Researcher: The target is phosphinothricin acetyltransferase from Paenibacillus, possibly only one domain of it. The binder is a 63-residue minibinder. How does the starting design sit?

Target sequence: MMGKLTFVTYDEQYLEQVTRTYNHYVAHTTVSYDLELYTTEQMRQLIEPASELYRSYVIMDDGEYAGYVLITQHKKKAAFKVTGEVTIYLEPTSTGRGIGKAAIPFIEQIAKEQGMHSLVASICSSNEGSLRIFANHGYEQVAHYKEVAYKFDRWLDLICLQKFI

Starting design: SLERRLAEPLTIAMYNIKVNIGDGNEEADRLFDQFLSYIAAGDLESAKEVVDKAQALLDEVLQ

Computed backbone of the complex, before any changes:
């Protein structure tokens, strides 16, 4: 069961922890399509967005770091600023505990306050847990890209889900 | 914008309260709906008052 859950605005003190979380998925899973581990500087540039529109949060469970959730720009061209990309990464020991169920409505309300029109989640087709969680929150599949990535000697599909908020 | 930045702390606080009260509390649900309405209207003063009431409810629930 989930302990006391707290969303906290990201800051520099969490950089090492968010980097380790992401690199776990880079090294051991197809959840991330990156092939090389991130340096902390690469992670900083991802999680400290250049614009006030995009927000990053750390998730704490009983005062212990459990993962992060963020909104990034869907595409770099200015016309896409109305659509955010949602990313949630949890410590492996924190998955399956209802944290994603709590984090999705939170980040949607933040995105709505930033003036976004829709949110997209791009999820590896084998990540059935994430696909189910987003679907249960009203996200609908809008694309299926077949064999667009290659990792661990496997061809990987990408599923894009979208919700108008 | 400055208005969006001023809303964010209230939304963080309100969601942190909501997840820790848990499901099935009708007063919490009512306060949460009021909060969302005030945020949508840009009425941050009223939204803050709702956050204060929600915090008091959480304090009561945790007793």
């Amino acid at each position: 069961m989930m302990g006391k859950l707290t969303f906290v605005t990201y800051d520099e003190q969490y950089l090492e922890q968010v980097t380790r979380t992401y690199n776990h998925y880079v090294a051991h899973t197809t959840v991330s399509y990156d092939l090389e581990l991130y340096t902390t500087e690469q992670m900083r540039q991802l999680i400290e967005p250049a614009s006030e529109l995009y927000r990053s949060y750390v998730i704490m469970d009983d005062g212990e770091y459990a993962g992060y959730v963020l909104i990034t720009q869907h595409k770099k061209k200015a016309a896409f600023k109305v659509t955010g990309e949602v990313t949630i990464y949890l410590e492996p020991t924190s998955t399956g505990r209802g944290i994603g169920k709590a984090a999705i409505p939170f980040i949607e309300q933040i995105a709505k306050e930033q003036g976004m029109h829709s949110l997209v989640a791009s999820i590896c087709s084998s990540n059935e847990g994430s696909l189910r969680i987003f679907a249960n929150h009203g996200y609908e599949q809008v694309a299926h890209y077949k064999e667009v990535a290659y990792k661990f000697d496997r061809w990987l599909d990408l599923i894009c889900l979208q919700k108008f908020i | 914008s400055l208005e969006r930045r001023l809303a964010e702390p209230l939304t963080i606080a309100m969601y942190n309260i909501k997840v820790n009260i848990g499901d099935g509390n009708e007063e919490a649900d009512r306060l949460f709906d009021q909060f969302l309405s005030y945020i949508a209207a840009g009425d941050l003063e009223s939204a803050k008052e709702v956050v204060d009431k929600a915090q008091a409810l959480l304090d009561e629930v945790l007793q």

Modeller: Most of the modelled interface comes from the binder's helix 1. Near its start, Arg4 touches target Glu113 and Gln114 and hydrogen-bonds to the backbone of Glu113. Glu8 forms a salt bridge with target Arg55 and a hydrogen bond to Tyr57. Thr11 reaches Gln109, Ile110 and Glu113, with a hydrogen bond to Glu113. Ile12 rests against Tyr57 and Phe106, and Tyr15 against Pro105, Phe106 and Gln109. Farther along, Asn16 contacts Thr6 and Phe7, Val19 contacts Leu5 and Ala102, and Asn20 contacts Lys4; both asparagines also hydrogen-bond to the target's backbone, at Phe7 and Leu5. Helix 2 adds Leu36 against Gln109 and Ile39 against Glu113. Structures and outcomes alike are computed by prediction models, and no experiment confirms them. Each swap is judged against the best design so far, which I call the template.

Researcher: The first swap is Arg5Glu, on helix 1. What does it do?

Modeller: Predicted affinity is about unchanged, so the template stays as it is. Arg5 has no steady contact with the target. Glu5 comes close to target Glu52, a like charge that probably gives no benefit, while the neighbouring Glu8 gains contact with Arg55.

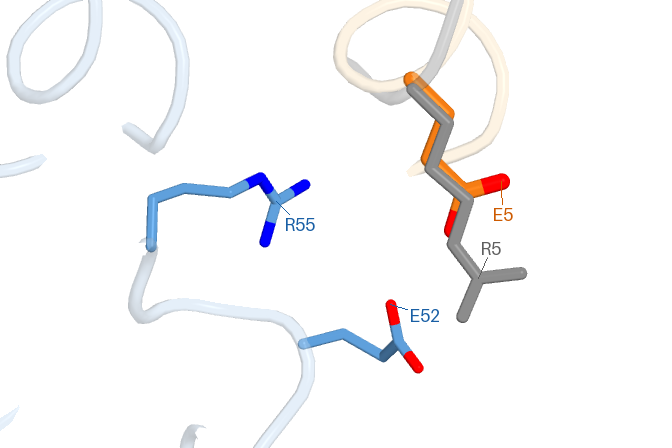
Close-up of Arg5Glu, with the old side chain in gray, the new one in orange, and target residues Glu52 and Arg55 in blue. Each close-up shows one of several predicted models, with close polar atoms joined by dashes; the text goes by what most predictions agree on, which may be fewer bonds.

Researcher: Next is Glu8Asp, which keeps the negative charge but shortens the side chain.

Modeller: This design is far inferior by the score, and the template keeps Glu8. Glu8 holds the salt bridge with target Arg55 and the hydrogen bond to Tyr57. The model doesn't place Asp8 reliably, so its contacts can't explain the drop. The shorter reach is a possible reason, no more.

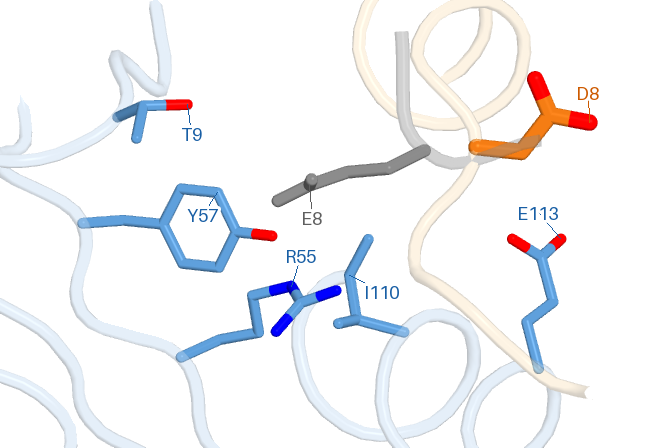
Close-up of Glu8Asp, with target residues Thr9, Arg55, Tyr57, Ile110 and Glu113.

Researcher: What about Asn16Ser, farther along the same helix?

Modeller: It is predicted to weaken binding, so Asn16 remains. Ser16 keeps the hydrogen bond to the backbone of target Phe7 and the contact with Thr6, but no longer touches the Phe7 side of the site itself. Tyr15 picks up a contact with Phe7 instead. Serine's smaller size probably leaves this spot less well filled.

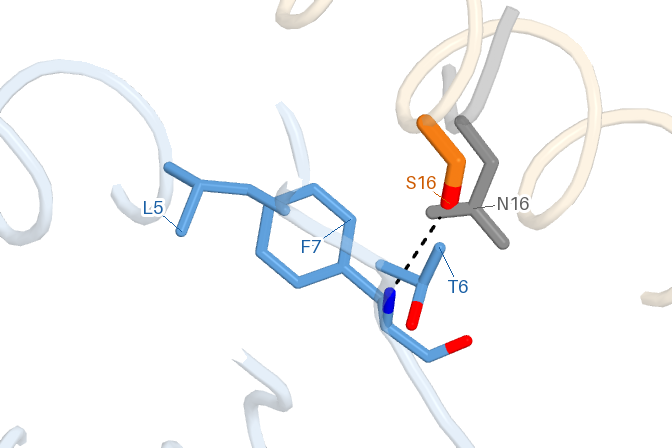
Close-up of Asn16Ser, with target residues Leu5, Thr6 and Phe7.

Researcher: Then Tyr15Gln, trading an aromatic ring for a polar chain.

Modeller: Predicted affinity decreases sharply, and the template doesn't change. Tyr15 lies against target Pro105, Phe106 and Gln109; Gln15 keeps only Phe106. Glu8 gains contact with Arg55, which evidently doesn't make up for it. The likely reason is the loss of a large aromatic surface beside proline and phenylalanine.

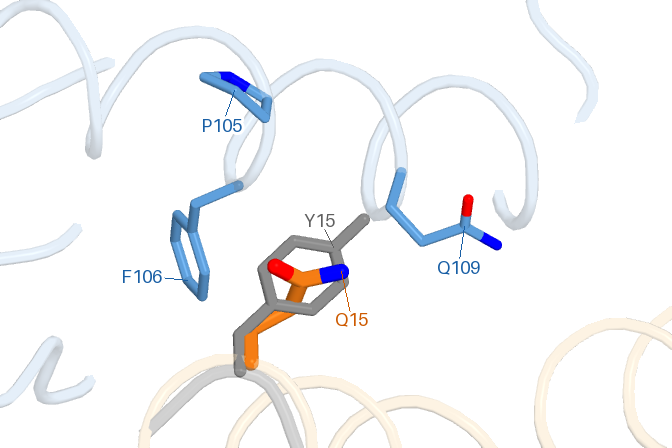
Close-up of Tyr15Gln, with target residues Pro105, Phe106 and Gln109.

Researcher: And Ile12Met, one hydrophobic residue for another?

Modeller: The design underperforms the template in silico, so Ile12 stays. Met12 still touches target Tyr57 and Phe106 and adds Val8 and Thr9, while Glu8 gains contact with Arg55. More contacts accompany a worse result here, so the contact list doesn't explain it.

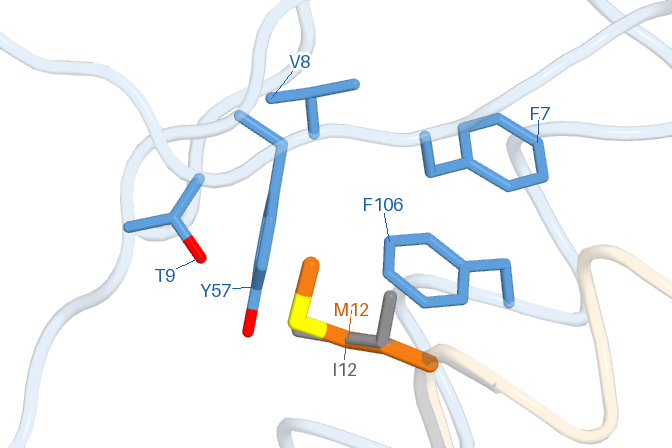
Close-up of Ile12Met, with target residues Phe7, Val8, Thr9, Tyr57 and Phe106.

Researcher: On helix 2, the swap is Ile39Phe.

Modeller: It is predicted to weaken binding by a large margin; Ile39 is retained. Both side chains rest against target Glu113, but with Phe39 in place, the nearby Leu36 loses its contact with Gln109. The bulkier ring may disturb how helix 2 meets the target.

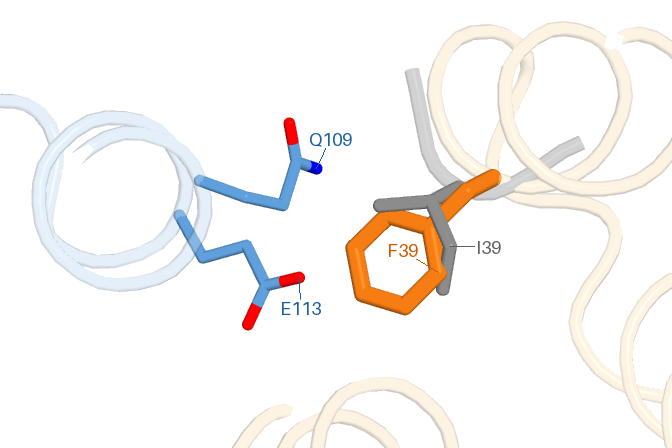
Close-up of Ile39Phe, with target residues Gln109 and Glu113.

Researcher: Asp23Trp falls in the loop after helix 1. How does it fare?

Modeller: It is inferior by the score, and the template keeps Asp23. Asp23 only grazes target Lys101, and Trp23 has no steady contact at all. Losing a negative charge near a lysine may contribute, though the original contact is too slight to carry much of the explanation.

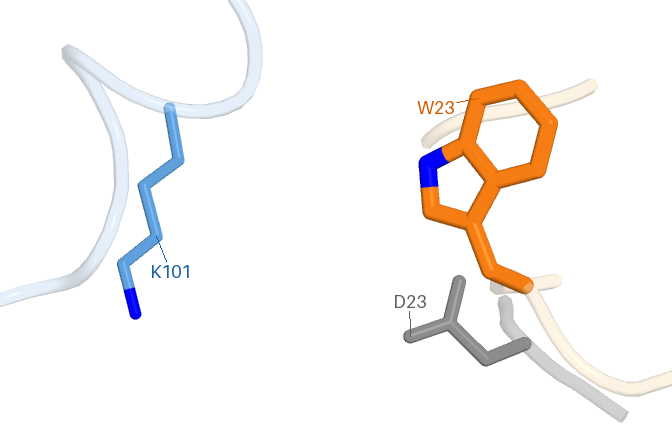
Close-up of Asp23Trp, with target residue Lys101.

Researcher: Back to position 8, this time with Glu8Trp.

Modeller: Predicted affinity falls sharply, so Glu8 stays in the template. Trp8 rests against target Glu113 and has neither the salt bridge with Arg55 nor the hydrogen bond to Tyr57. Arg4 also loses its contact with Gln114. The simplest inference is that a neutral ring can't replace the negative charge opposite Arg55.

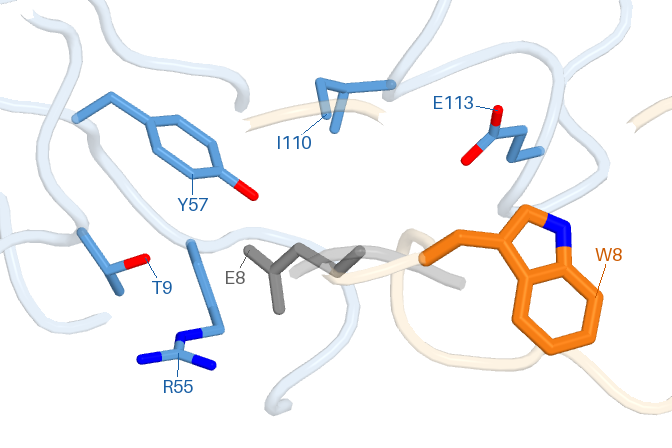
Close-up of Glu8Trp, with target residues Thr9, Arg55, Tyr57, Ile110 and Glu113.

Researcher: Position 15 comes up again, with Tyr15Phe. Only the hydroxyl goes.

Modeller: This design outperforms the template in silico and becomes the new template, so Phe15 is carried forward. Phe15 touches the same target residues as Tyr15: Pro105, Phe106 and Gln109. The contacts therefore don't account for the gain. A less polar ring may simply suit the neighbouring proline and phenylalanine better.

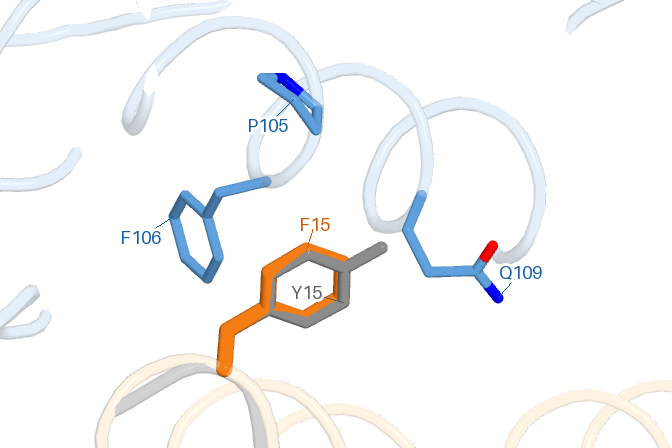
Close-up of Tyr15Phe, with target residues Pro105, Phe106 and Gln109.

Researcher: With Phe15 in place, the next swap is Glu60Lys, on helix 3.

Modeller: The score barely moves, and the template is unchanged. Neither Glu60 nor Lys60 has a steady contact with the target, so even a reversal of charge has little to act on here.

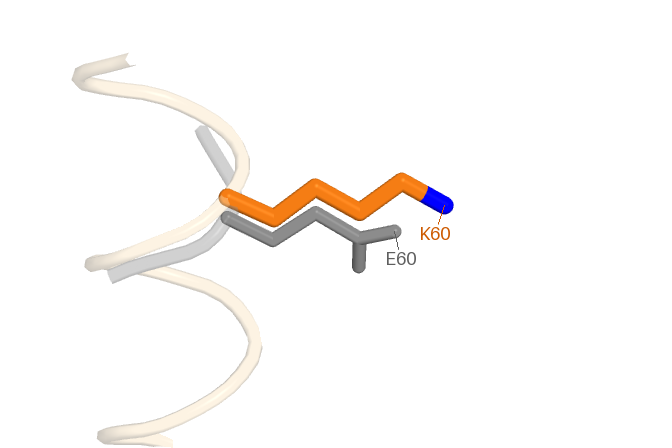
Close-up of Glu60Lys; no target residue is close enough to be drawn.

Researcher: Its neighbour is Val61Ile, a slightly larger hydrophobic residue.

Modeller: Predicted affinity is about the same, so Val61 remains. Neither side chain steadily touches the target, and the extra bulk makes no new contact.

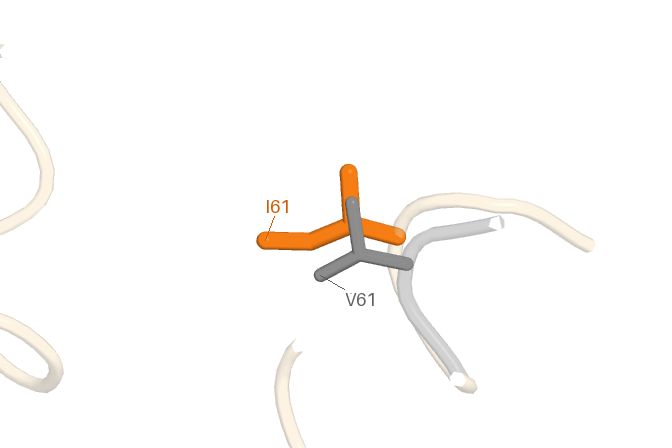
Close-up of Val61Ile; no target residue is close enough to be drawn.

Researcher: Still on helix 3, what does Glu45Ala do?

Modeller: It neither strengthens nor weakens predicted binding to any clear extent, and the template keeps Glu45. Glu45 has no steady target contact, so removing its charge costs none at the interface.

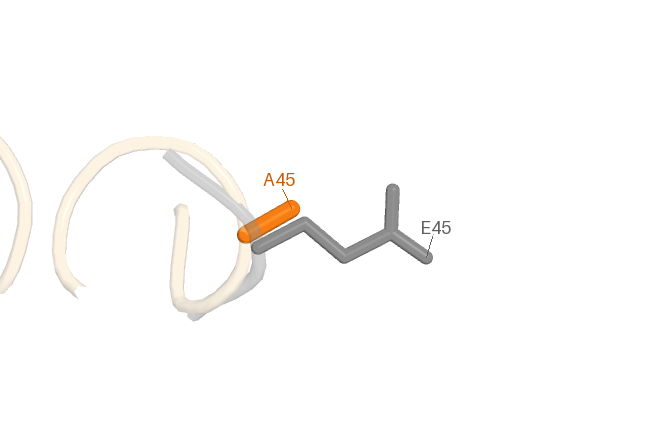
Close-up of Glu45Ala; no target residue is close enough to be drawn.

Researcher: Leu2Arg puts a positive charge near the start of helix 1.

Modeller: The design is level with the template by the score, so Leu2 stays. Arg2, like Leu2, finds no steady partner on the target, which fits the flat result.

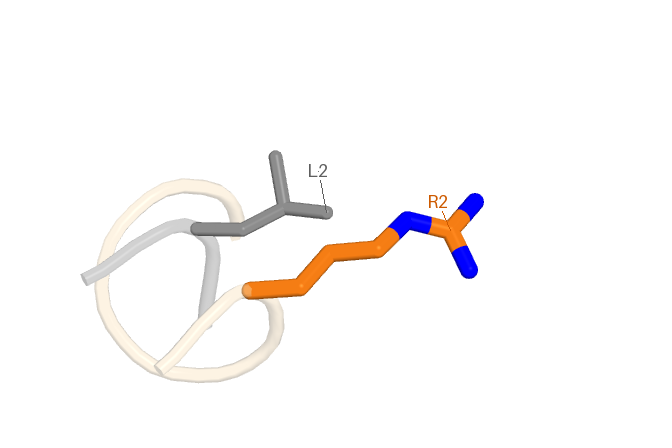
Close-up of Leu2Arg; no target residue is close enough to be drawn.

Researcher: Two positions along is Arg4Lys, which keeps the charge.

Modeller: Predicted affinity holds about steady, and Arg4 is kept. In the current template Arg4 touches target Glu113 and Gln114, while Lys4 touches only Gln114. The retained positive charge near Glu113 may be why the smaller contact costs little.

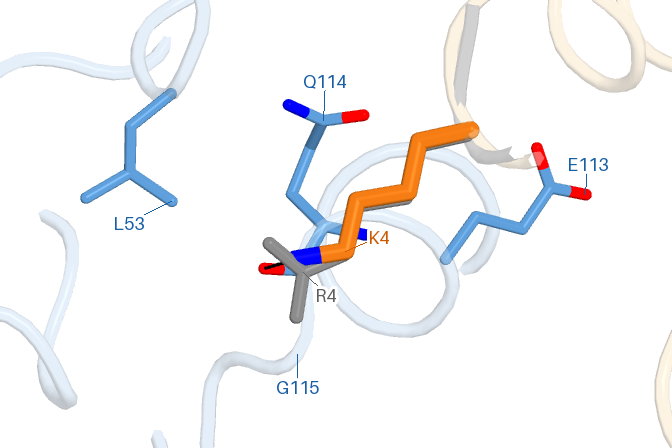
Close-up of Arg4Lys, with target residues Leu53, Glu113, Gln114 and Gly115.

Researcher: Position 8 once more, with Glu8Phe.

Modeller: It is predicted to weaken binding greatly, and the template holds on to Glu8. Phe8 touches target Arg55, Glu113 and Gln114, but the salt bridge with Arg55 and the hydrogen bond to Tyr57 are gone. As with tryptophan, the missing negative charge is the likely reason.

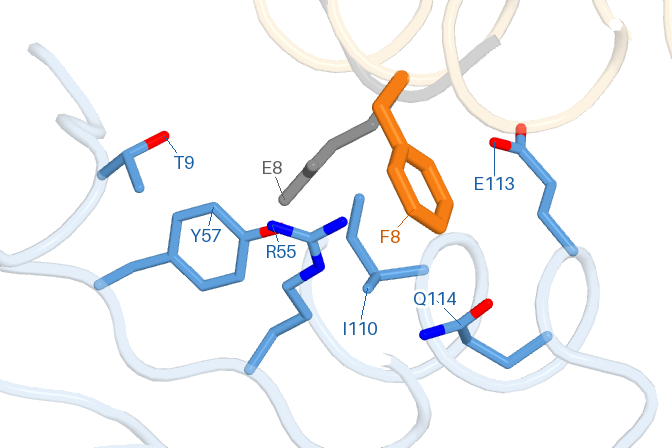
Close-up of Glu8Phe, with target residues Thr9, Arg55, Tyr57, Ile110, Glu113 and Gln114.

Researcher: And the smaller hydrophobic version, Glu8Val?

Modeller: This one underperforms in silico too, though the drop is not described as a large one. Glu8 stays. Val8 has only marginal contact with target Tyr57, Ile110, Glu113 and Gln114, and it can't form the salt bridge or the hydrogen bond that Glu8 makes.

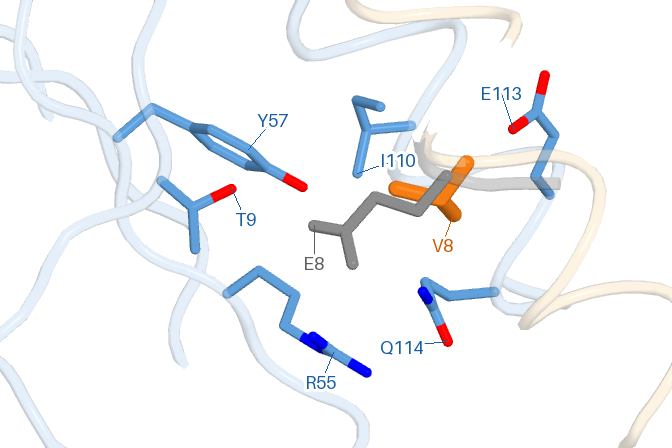
Close-up of Glu8Val, with target residues Thr9, Arg55, Tyr57, Ile110, Glu113 and Gln114.

Researcher: Right beside it is Pro9Ser, still within helix 1.

Modeller: The swap is predicted to strengthen binding, and Ser9 joins Phe15 in the template. Neither Pro9 nor Ser9 steadily touches the target, so any effect must be indirect. Arg5 gains a hydrogen bond to target Gln114, but also sits near the like charge of Arg55. The new hydrogen bond may help; the contacts don't settle it.

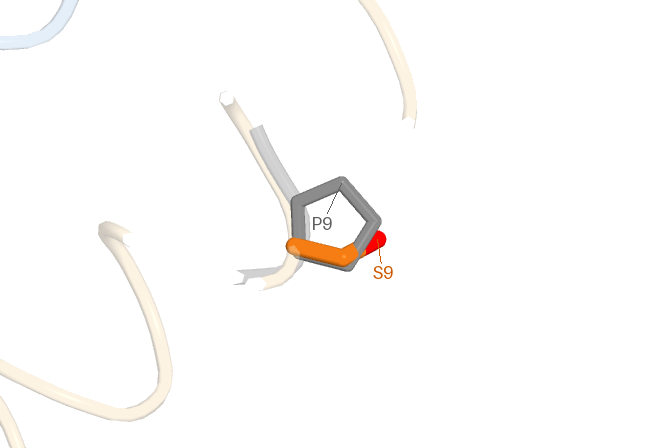
Close-up of Pro9Ser; no target residue is close enough to be drawn.

Researcher: Where does that leave the design?

Modeller: That is the last swap. The best design carries Tyr15Phe and Pro9Ser, and its predicted affinity is far higher than that of the starting design. The model is confident of this interface. Arg5 now pairs with target Glu52 as well as Gln114, the backbone of Ser1 hydrogen-bonds to Glu52, and the contacts of Glu8, Thr11, Ile12, Asn16, Val19 and Asn20 are all as they were at the start.

Final design: SLERRLAESLTIAMFNIKVNIGDGNEEADRLFDQFLSYIAAGDLESAKEVVDKAQALLDEVLQ

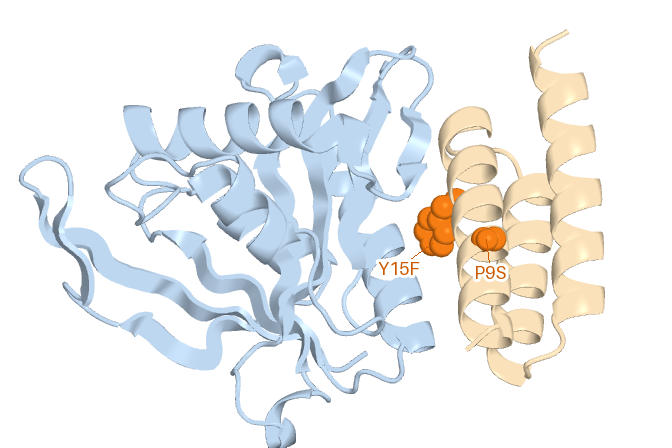
The whole final complex, with the target in pale blue, the binder in pale orange, and the side chains that differ from the start as orange spheres.

Researcher: What does this target want from a binder?

Modeller: The predictions favor a helix that puts glutamate at position 8, facing target Arg55 and Tyr57. Aspartate, tryptophan, phenylalanine and valine all score worse there, so both the charge and the length seem to matter. Position 15 favors an aromatic ring against Pro105 and Phe106, with phenylalanine ahead of tyrosine and glutamine far behind. Isoleucine is preferred over methionine at 12 and over phenylalanine at 39, and asparagine over serine at 16; each rests on a single swap. Position 4 tolerates either arginine or lysine near Glu113 and Gln114. Thr11, Val19, Asn20 and Leu36 also make contacts, but no swap tests them.

What to avoid is giving up the charge at 8, putting a polar chain at 15, or adding bulk at 39. Tryptophan at 23 also scores worse, for less clear reasons. The swaps tried at 2, 45, 60 and 61, away from the target, change little. Yet Pro9Ser shows that a residue without a steady contact can still matter in the predictions, perhaps through its neighbours.